Target, the DNA-binding domain of an excisionase-family protein from Mycobacteriaceae: MTVEANTLAAQIAALITAAQVATTPSPREPLVPTLFTVPEAAKHLRCAESTVWQLLRARELRSTRVGRRRFIPADAITEYLAGMSA

Starting antibody Fv: VH: EVQLLESGPELVRLGASVKVSCKASGYTFTDSEFYWVKQSHGKSLEWIGYIDVEFDKTSYNQKFKGKATLTVDKSSSTAFMHLNSLTSEDSAVYYCARTDTLGPDGMESEYWGQGTSVTVSS VL: DIVMTQAAPSVPVTPGESVSISCRSSKSLTDSDGISYLYWFLQRPGQSPQLLIYRASNRLSGVPDRFSGSGSGTAFTLRISKVEAEDVGVYYCMQDTGDTDTFGGGTKLDVK

Folding the sequences together gives this model.
Amino acid sequence: MTVEANTLAAQIAALITAAQVATTPSPREPLVPTLFTVPEAAKHLRCAESTVWQLLRARELRSTRVGRRRFIPADAITEYLAGMSA
Amino acid sequence: EVQLLESGPELVRLGASVKVSCKASGYTFTDSEFYWVKQSHGKSLEWIGYIDVEFDKTSYNQKFKGKATLTVDKSSSTAFMHLNSLTSEDSAVYYCARTDTLGPDGMESEYWGQGTSVTVSS
Amino acid sequence: DIVMTQAAPSVPVTPGESVSISCRSSKSLTDSDGISYLYWFLQRPGQSPQLLIYRASNRLSGVPDRFSGSGSGTAFTLRISKVEAEDVGVYYCMQDTGDTDTFGGGTKLDVK
């Protein structure tokens, strides 16, 4: 009985733990800061990549370079969208 | 029209310094990245480093750290390369090149200067 | 530093023939975006280098269709079909994956 009771208790504990894991959302840690490539920014803004390049050249969308690659910071997208909704 | 005009030939003594200029015209200077290339007589191309005008950022080939210093002057639309402590191994043709940093291809608008000959005499 | 190797220092060719020039890198030039940052330049005798191919396979505007680039990762090829006399010069590959660029040693195309 003690062996069976211990096994059952272990099985119940495993089921409770599995249920808690299944019902607990796994938070995805936000990356701060988040940088978008031009293709990623185009997808996020739901526009063509050529439109993103036009916005960058017009200085309407802020960007930076990491090494020699151009990226759009997440807050630059937020700033741009806030300006559009006015 | 985009043009890059490099400074004229230099004959310099061992241990001296030289400053090569690369004057850009016909394009927005701040949208530019300039890089420099060394070519010793009869030899391959060696990349020296770049300078990004918008962010005033430089990076150098490890071989040229301490030898070359890259700068820009926005008011004259000119990129510069300073070489110090010259030796005979520094005798070469030096090219500047410019690329557009605000386009998908990066290199699509690449332009080259005509080259500056630097001769180090003993 | 990424080492770029062009194994053939020169290649003789007869006008009208096709030729391939190889370039290898010591590390993959393919970034997380799937793009290979490999460039091909031609230096004609007495001239500055000029760009022919960007990002492995894209011809610069004004470059004849007989030039094509291929490859990914660490192995790249420049193909010239129907070589013409003006194609003479030294061909260089260059990588642009980080803060430093590296040229290959060059391959001279000796058009007879």

The site comprised helical residues Trp53, Leu56 and Arg57, strand residues Thr64, Arg65, Arg69 and Arg70, and loop residues Arg59, Ser63, Gly67 and Arg68. The starting antibody met this arginine-rich surface largely with acidic side chains. Antibody residues are marked HC (heavy chain) or LC (light chain) and numbered sequentially along each chain; unmarked residues belong to the target. All structures and changes in binding were predicted computationally, and none was measured.

## Design 1

HC P104W, LC Y37E and LC G98W together were disfavored by the calculation. HC Pro104 had packed against Trp53 and LC Tyr37 against Arg69, while LC Gly98 grazed Arg68. The variant could not be placed reliably on the target, leaving the individual effects unresolved.

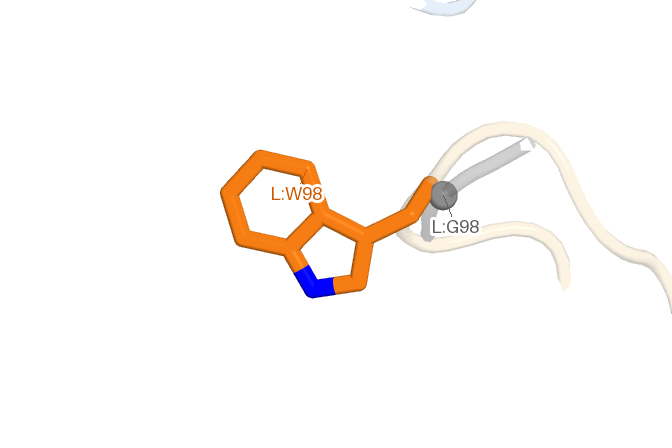
LC G98W is overlaid on the earlier pose, with the old residue gray and the new orange; target residues, blue in other close-ups, are too distant to appear. Here and below, any dashes link polar atoms that lie close in one sampled model; the text follows the consensus of the predictions, so the two can differ.

## Design 2

LC D96S left predicted affinity about level, and was not kept. A salt bridge from this CDR-L3 position to Arg68 became a hydrogen bond, suggesting that a neutral polar group sufficed.

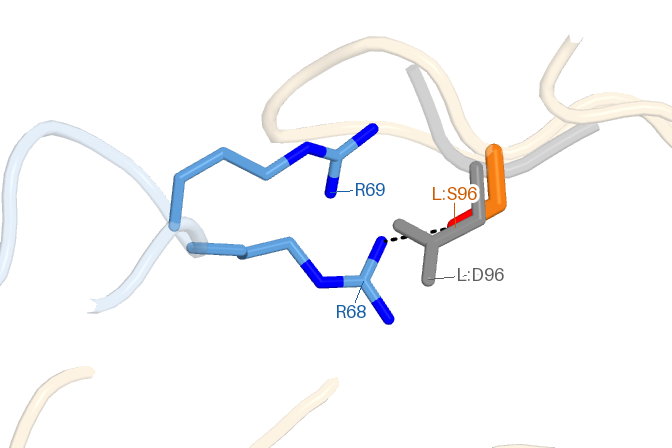
LC D96S is shown with Arg68 and Arg69.

## Design 3

HC T30V scored above the starting antibody and became the working design. Both side chains only brushed Arg59, so local contacts did not explain the gain. Elsewhere, HC Leu102 replaced HC Pro104 against Trp53, LC Asp31 gained packing with Arg69, and LC Asp96 formed a salt bridge to it. HC Thr101 lost its Arg65 packing and its backbone hydrogen bond to Arg70.

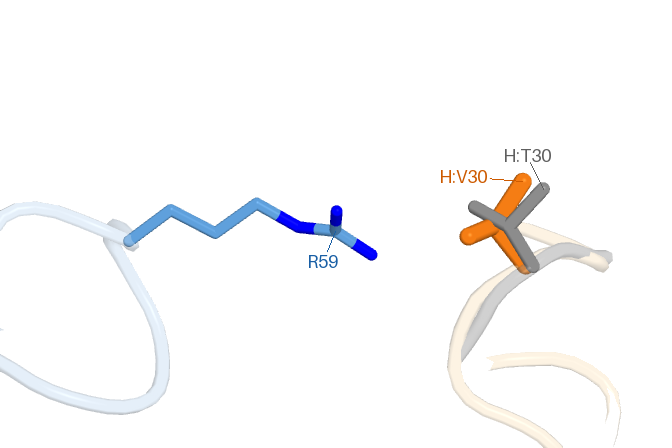
HC T30V is shown near Arg59, with the old binder overlaid on the new pose.

## Design 4

With LC Y37Q, predicted affinity fell. The CDR-L1 tyrosine had lain against Arg69, which glutamine scarcely reached, and LC Asp96 lost its salt bridge and backbone hydrogen bond to that arginine. The broad ring may have held Arg69 in place for its other partners.

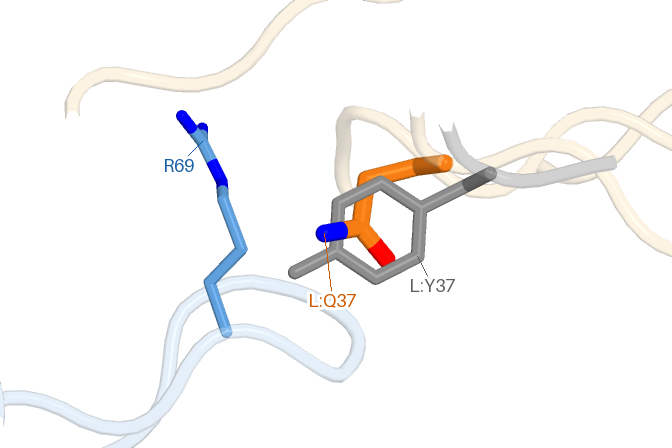
LC Y37Q is shown with Arg69.

## Design 5

HC F55Y was expected to hurt binding. In CDR-H2, phenylalanine had packed against Ser63, Thr64 and Arg65; tyrosine retained only Arg65. Several contact shifts from design 3 also reversed. The added hydroxyl perhaps fitted poorly here and displaced the ring.

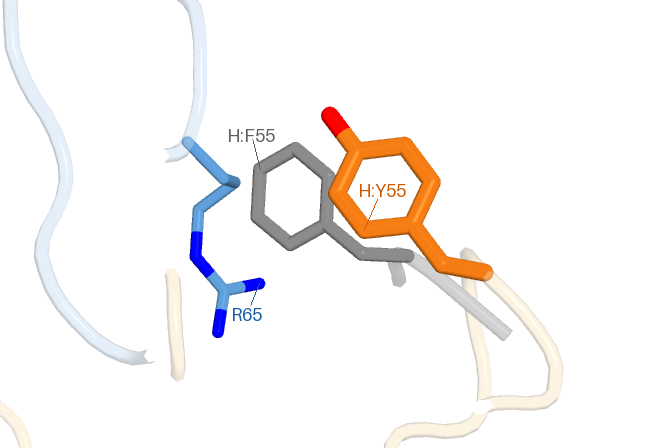
HC F55Y is shown with Arg65, with the old binder overlaid on the new pose.

## Design 6

LC Y37H scored below the working design. Histidine still packed against Arg69, but LC Asp96 lost the same two bonds as in design 4. Packing alone therefore seemed insufficient, and tyrosine's larger ring or its hydroxyl may have mattered.

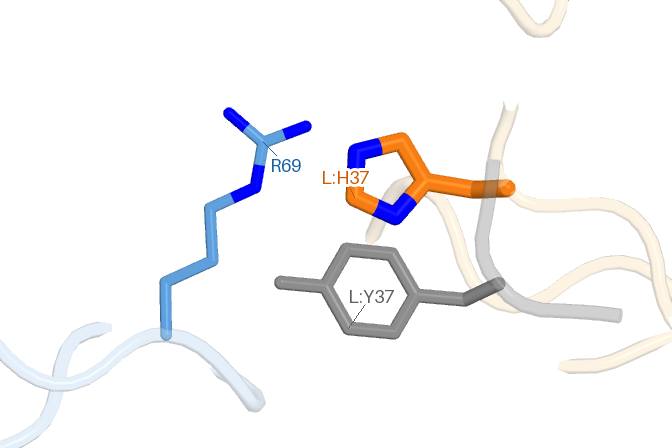
LC Y37H is shown with Arg69.

## Design 7

The calculation disfavored LC D31S. The CDR-L1 aspartate had both packed against Arg69 and formed a salt bridge with it, whereas the shorter, uncharged serine made only marginal contact. Unlike at LC 96, serine apparently could not stand in for the carboxylate.

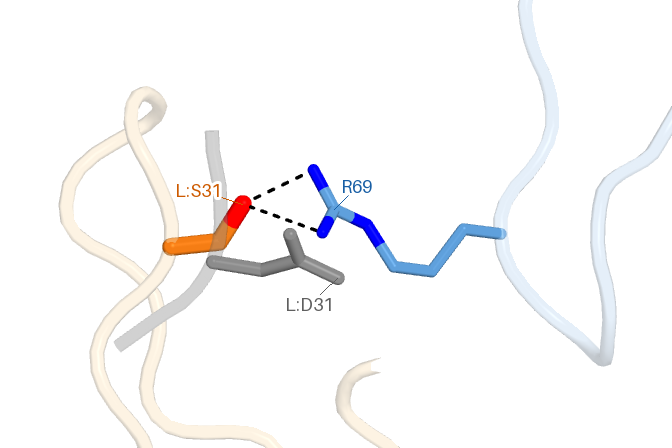
LC D31S is shown with Arg69, with the old binder overlaid on the new pose.

## Design 8

Predicted affinity fell with HC E54R. The CDR-H2 glutamate had formed a salt bridge with Arg70, and the variant yielded no dependable pose. Placing a positive charge among the target's arginines probably turned attraction into repulsion.

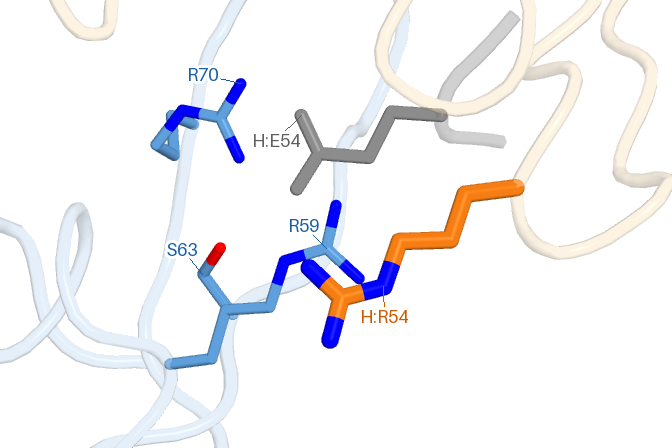
HC E54R is shown with Arg59, Ser63 and Arg70.

## Design 9

HC L102Y was favored by the calculation and was carried forward. In CDR-H3, leucine had packed against Trp53 and Arg70, with a backbone hydrogen bond to Arg57. Tyrosine gave up Trp53 but kept the backbone bond, packed against Leu56, Arg57, Arg59 and Arg70, and hydrogen-bonded to Arg59 and Arg70. A flat ring with a polar tip plausibly suited this cluster of guanidinium groups better than an aliphatic chain.

Salt bridges also formed from HC Asp31 to Arg57 and from HC Glu33 to Arg65, and HC Thr101 regained its Arg65 packing. HC Phe55 lost its packing with Thr64, as did LC Asp31 with Arg69.

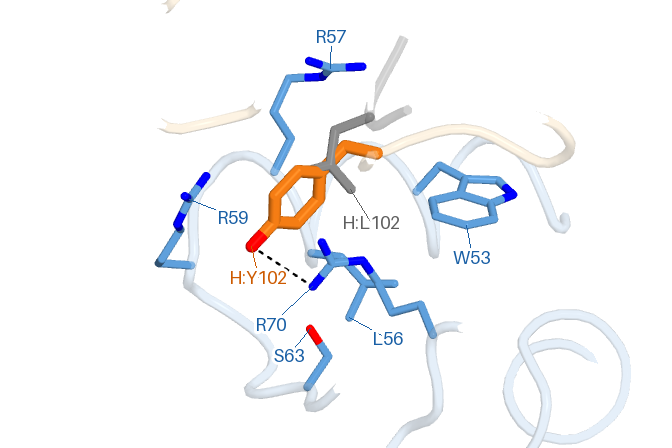
HC L102Y is shown with Trp53, Leu56, Arg57, Arg59, Ser63 and Arg70.

## Design 10

HC F55D, HC Y102L and LC D101T together scored far below the working design. HC Asp55 made no stable contact where phenylalanine had covered Arg65. HC Leu102 kept only the Arg57 backbone bond and Arg70 packing, and LC Thr101 grazed Arg68 in place of a salt bridge. HC Glu54 also lost its bridge to Arg70, and new light-chain hydrogen bonds to Thr37 and Glu40 evidently did not compensate. Given design 9, the return to leucine probably contributed, but the other shares could not be separated.

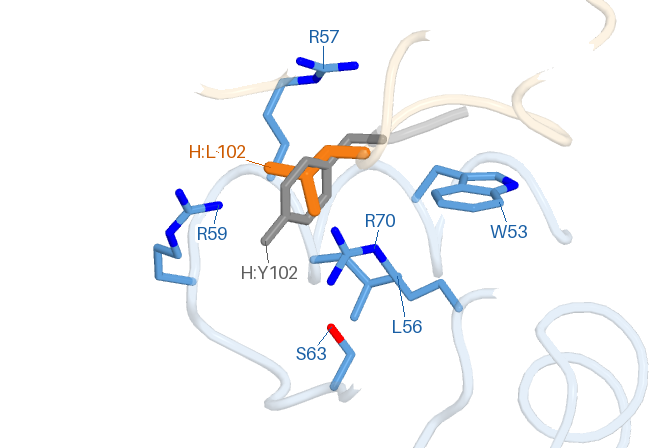
HC Y102L is shown with Trp53, Leu56, Arg57, Arg59, Ser63 and Arg70.

## Design 11

Predicted affinity rose with HC G103T, LC D96N and LC D101S, and all three entered the working design. HC Thr103 lightly touched Trp53 and Arg57, where glycine had brushed only Trp53. Both CDR-L3 salt bridges to Arg68 became hydrogen bonds, and LC Asn96 preserved the backbone bond to Arg69.

Arg68 still paired with HC Glu33, so further charges around it may have added little, consistent with design 2. No single substitution could be credited.

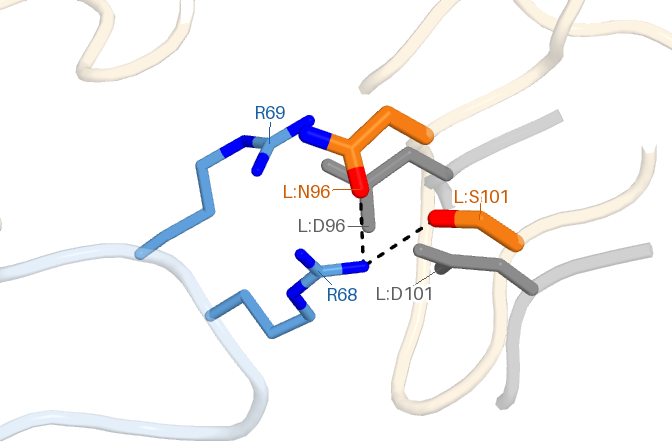
LC D96N and LC D101S are shown with Arg68 and Arg69.

## Design 12

HC Y50V was expected neither to help nor to hurt, and tyrosine was retained. Valine also packed against Arg68, although HC Lys57 lost its hydrogen bond to the Gly67 backbone. This CDR-H2 contact did not appear to require an aromatic ring.

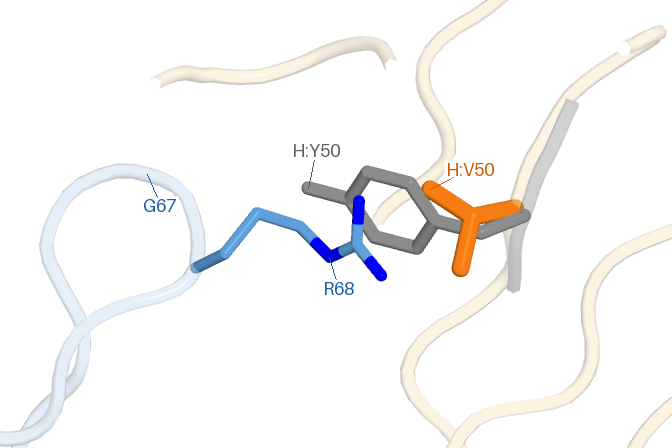
HC Y50V is shown with Gly67 and Arg68.

## Design 13

The combination of HC D31L, HC P104A and LC S101Q was strongly disfavored by the calculation. In CDR-H1, leucine reduced salt bridges with Arg57 and Arg59 to glancing contacts. HC Ala104 hardly reached Trp53, against which proline had packed, and HC Tyr102 lost its Arg59 packing. LC Gln101 kept the hydrogen bond to Arg68 and added packing. The heavy-chain losses were the likelier cause, though neither was tested alone.

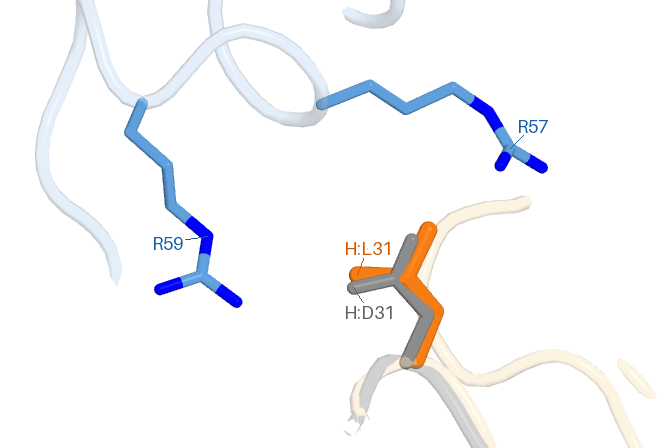
HC D31L is shown with Arg57 and Arg59.

## Design 14

With HC E33Y, HC Y50W and HC E54W, predicted affinity fell sharply. HC Glu33 had bridged Arg65 and Arg68, HC Tyr50 had packed against Arg68, and HC Glu54 had bridged Arg59 and Arg70. No trustworthy pose emerged for the variant. Loss of both carboxylates, crowding by the larger rings, or both could have been responsible.

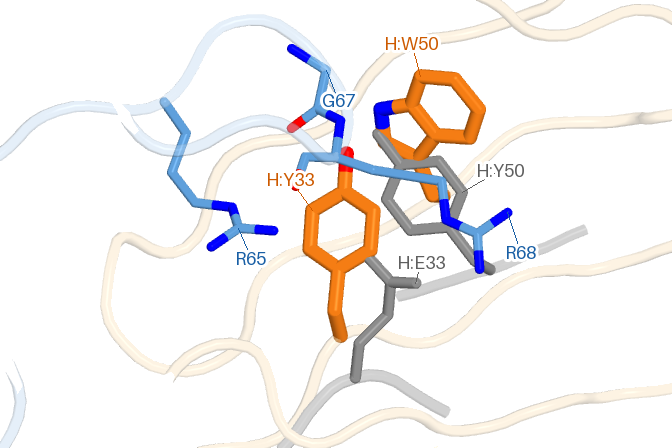
HC E33Y and HC Y50W are shown with Arg65, Gly67 and Arg68.

## Design 15

HC E33Q was expected to weaken binding and was not adopted. Glutamine barely met Arg65 and Arg68, both salt-bridge partners of the glutamate, and the bond from HC Lys57 to the Gly67 backbone disappeared. Because the two side chains are similar in size, the result pointed to a need for the charge itself.

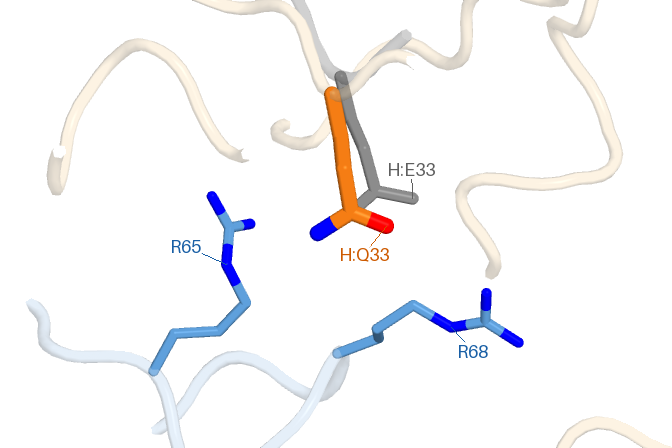
HC E33Q is shown with Arg65 and Arg68.

## Final design and target preferences

Design 11 was the best overall, carrying HC T30V, L102Y and G103T with LC D96N and D101S. It scored far above the starting antibody, and its interface was modelled with confidence.

Final sequence: VH: EVQLLESGPELVRLGASVKVSCKASGYTFVDSEFYWVKQSHGKSLEWIGYIDVEFDKTSYNQKFKGKATLTVDKSSSTAFMHLNSLTSEDSAVYYCARTDTYTPDGMESEYWGQGTSVTVSS VL: DIVMTQAAPSVPVTPGESVSISCRSSKSLTDSDGISYLYWFLQRPGQSPQLLIYRASNRLSGVPDRFSGSGSGTAFTLRISKVEAEDVGVYYCMQNTGDTSTFGGGTKLDVK

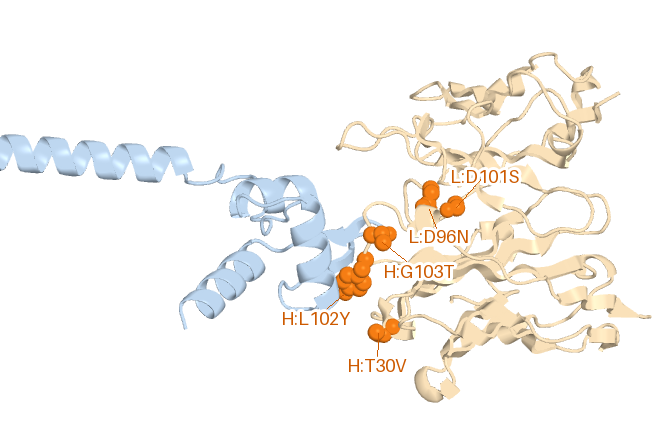
The final complex is shown with the target pale blue, the binder pale orange and the substituted side chains as orange spheres.

The predictions favored carboxylates at particular positions facing the arginines. Single substitutions supported HC Glu33 (Arg65 and Arg68), HC Glu54 (Arg59 and Arg70) and LC Asp31 (Arg69). HC Asp31 (Arg57 and Arg59) was changed only in combination, while HC Asp52 (Arg65) and HC Asp100 (Arg57) formed salt bridges that went untested.

Alongside these charges, the calculation preferred specific rings against the arginines: tyrosine at HC 102 and LC 37, and phenylalanine at HC 55. HC Pro104 covered Trp53, and valine was favored at HC 30 for unclear reasons. Around Arg68 there was more latitude, with neutral hydrogen-bonding side chains serving at LC 96 and LC 101 and either tyrosine or valine at HC 50. The changes to avoid, by these predictions, were neutralizing or reversing the key acids, shrinking the two preferred tyrosines, adding a hydroxyl at HC 55, and introducing several bulky aromatics at the expense of existing contacts.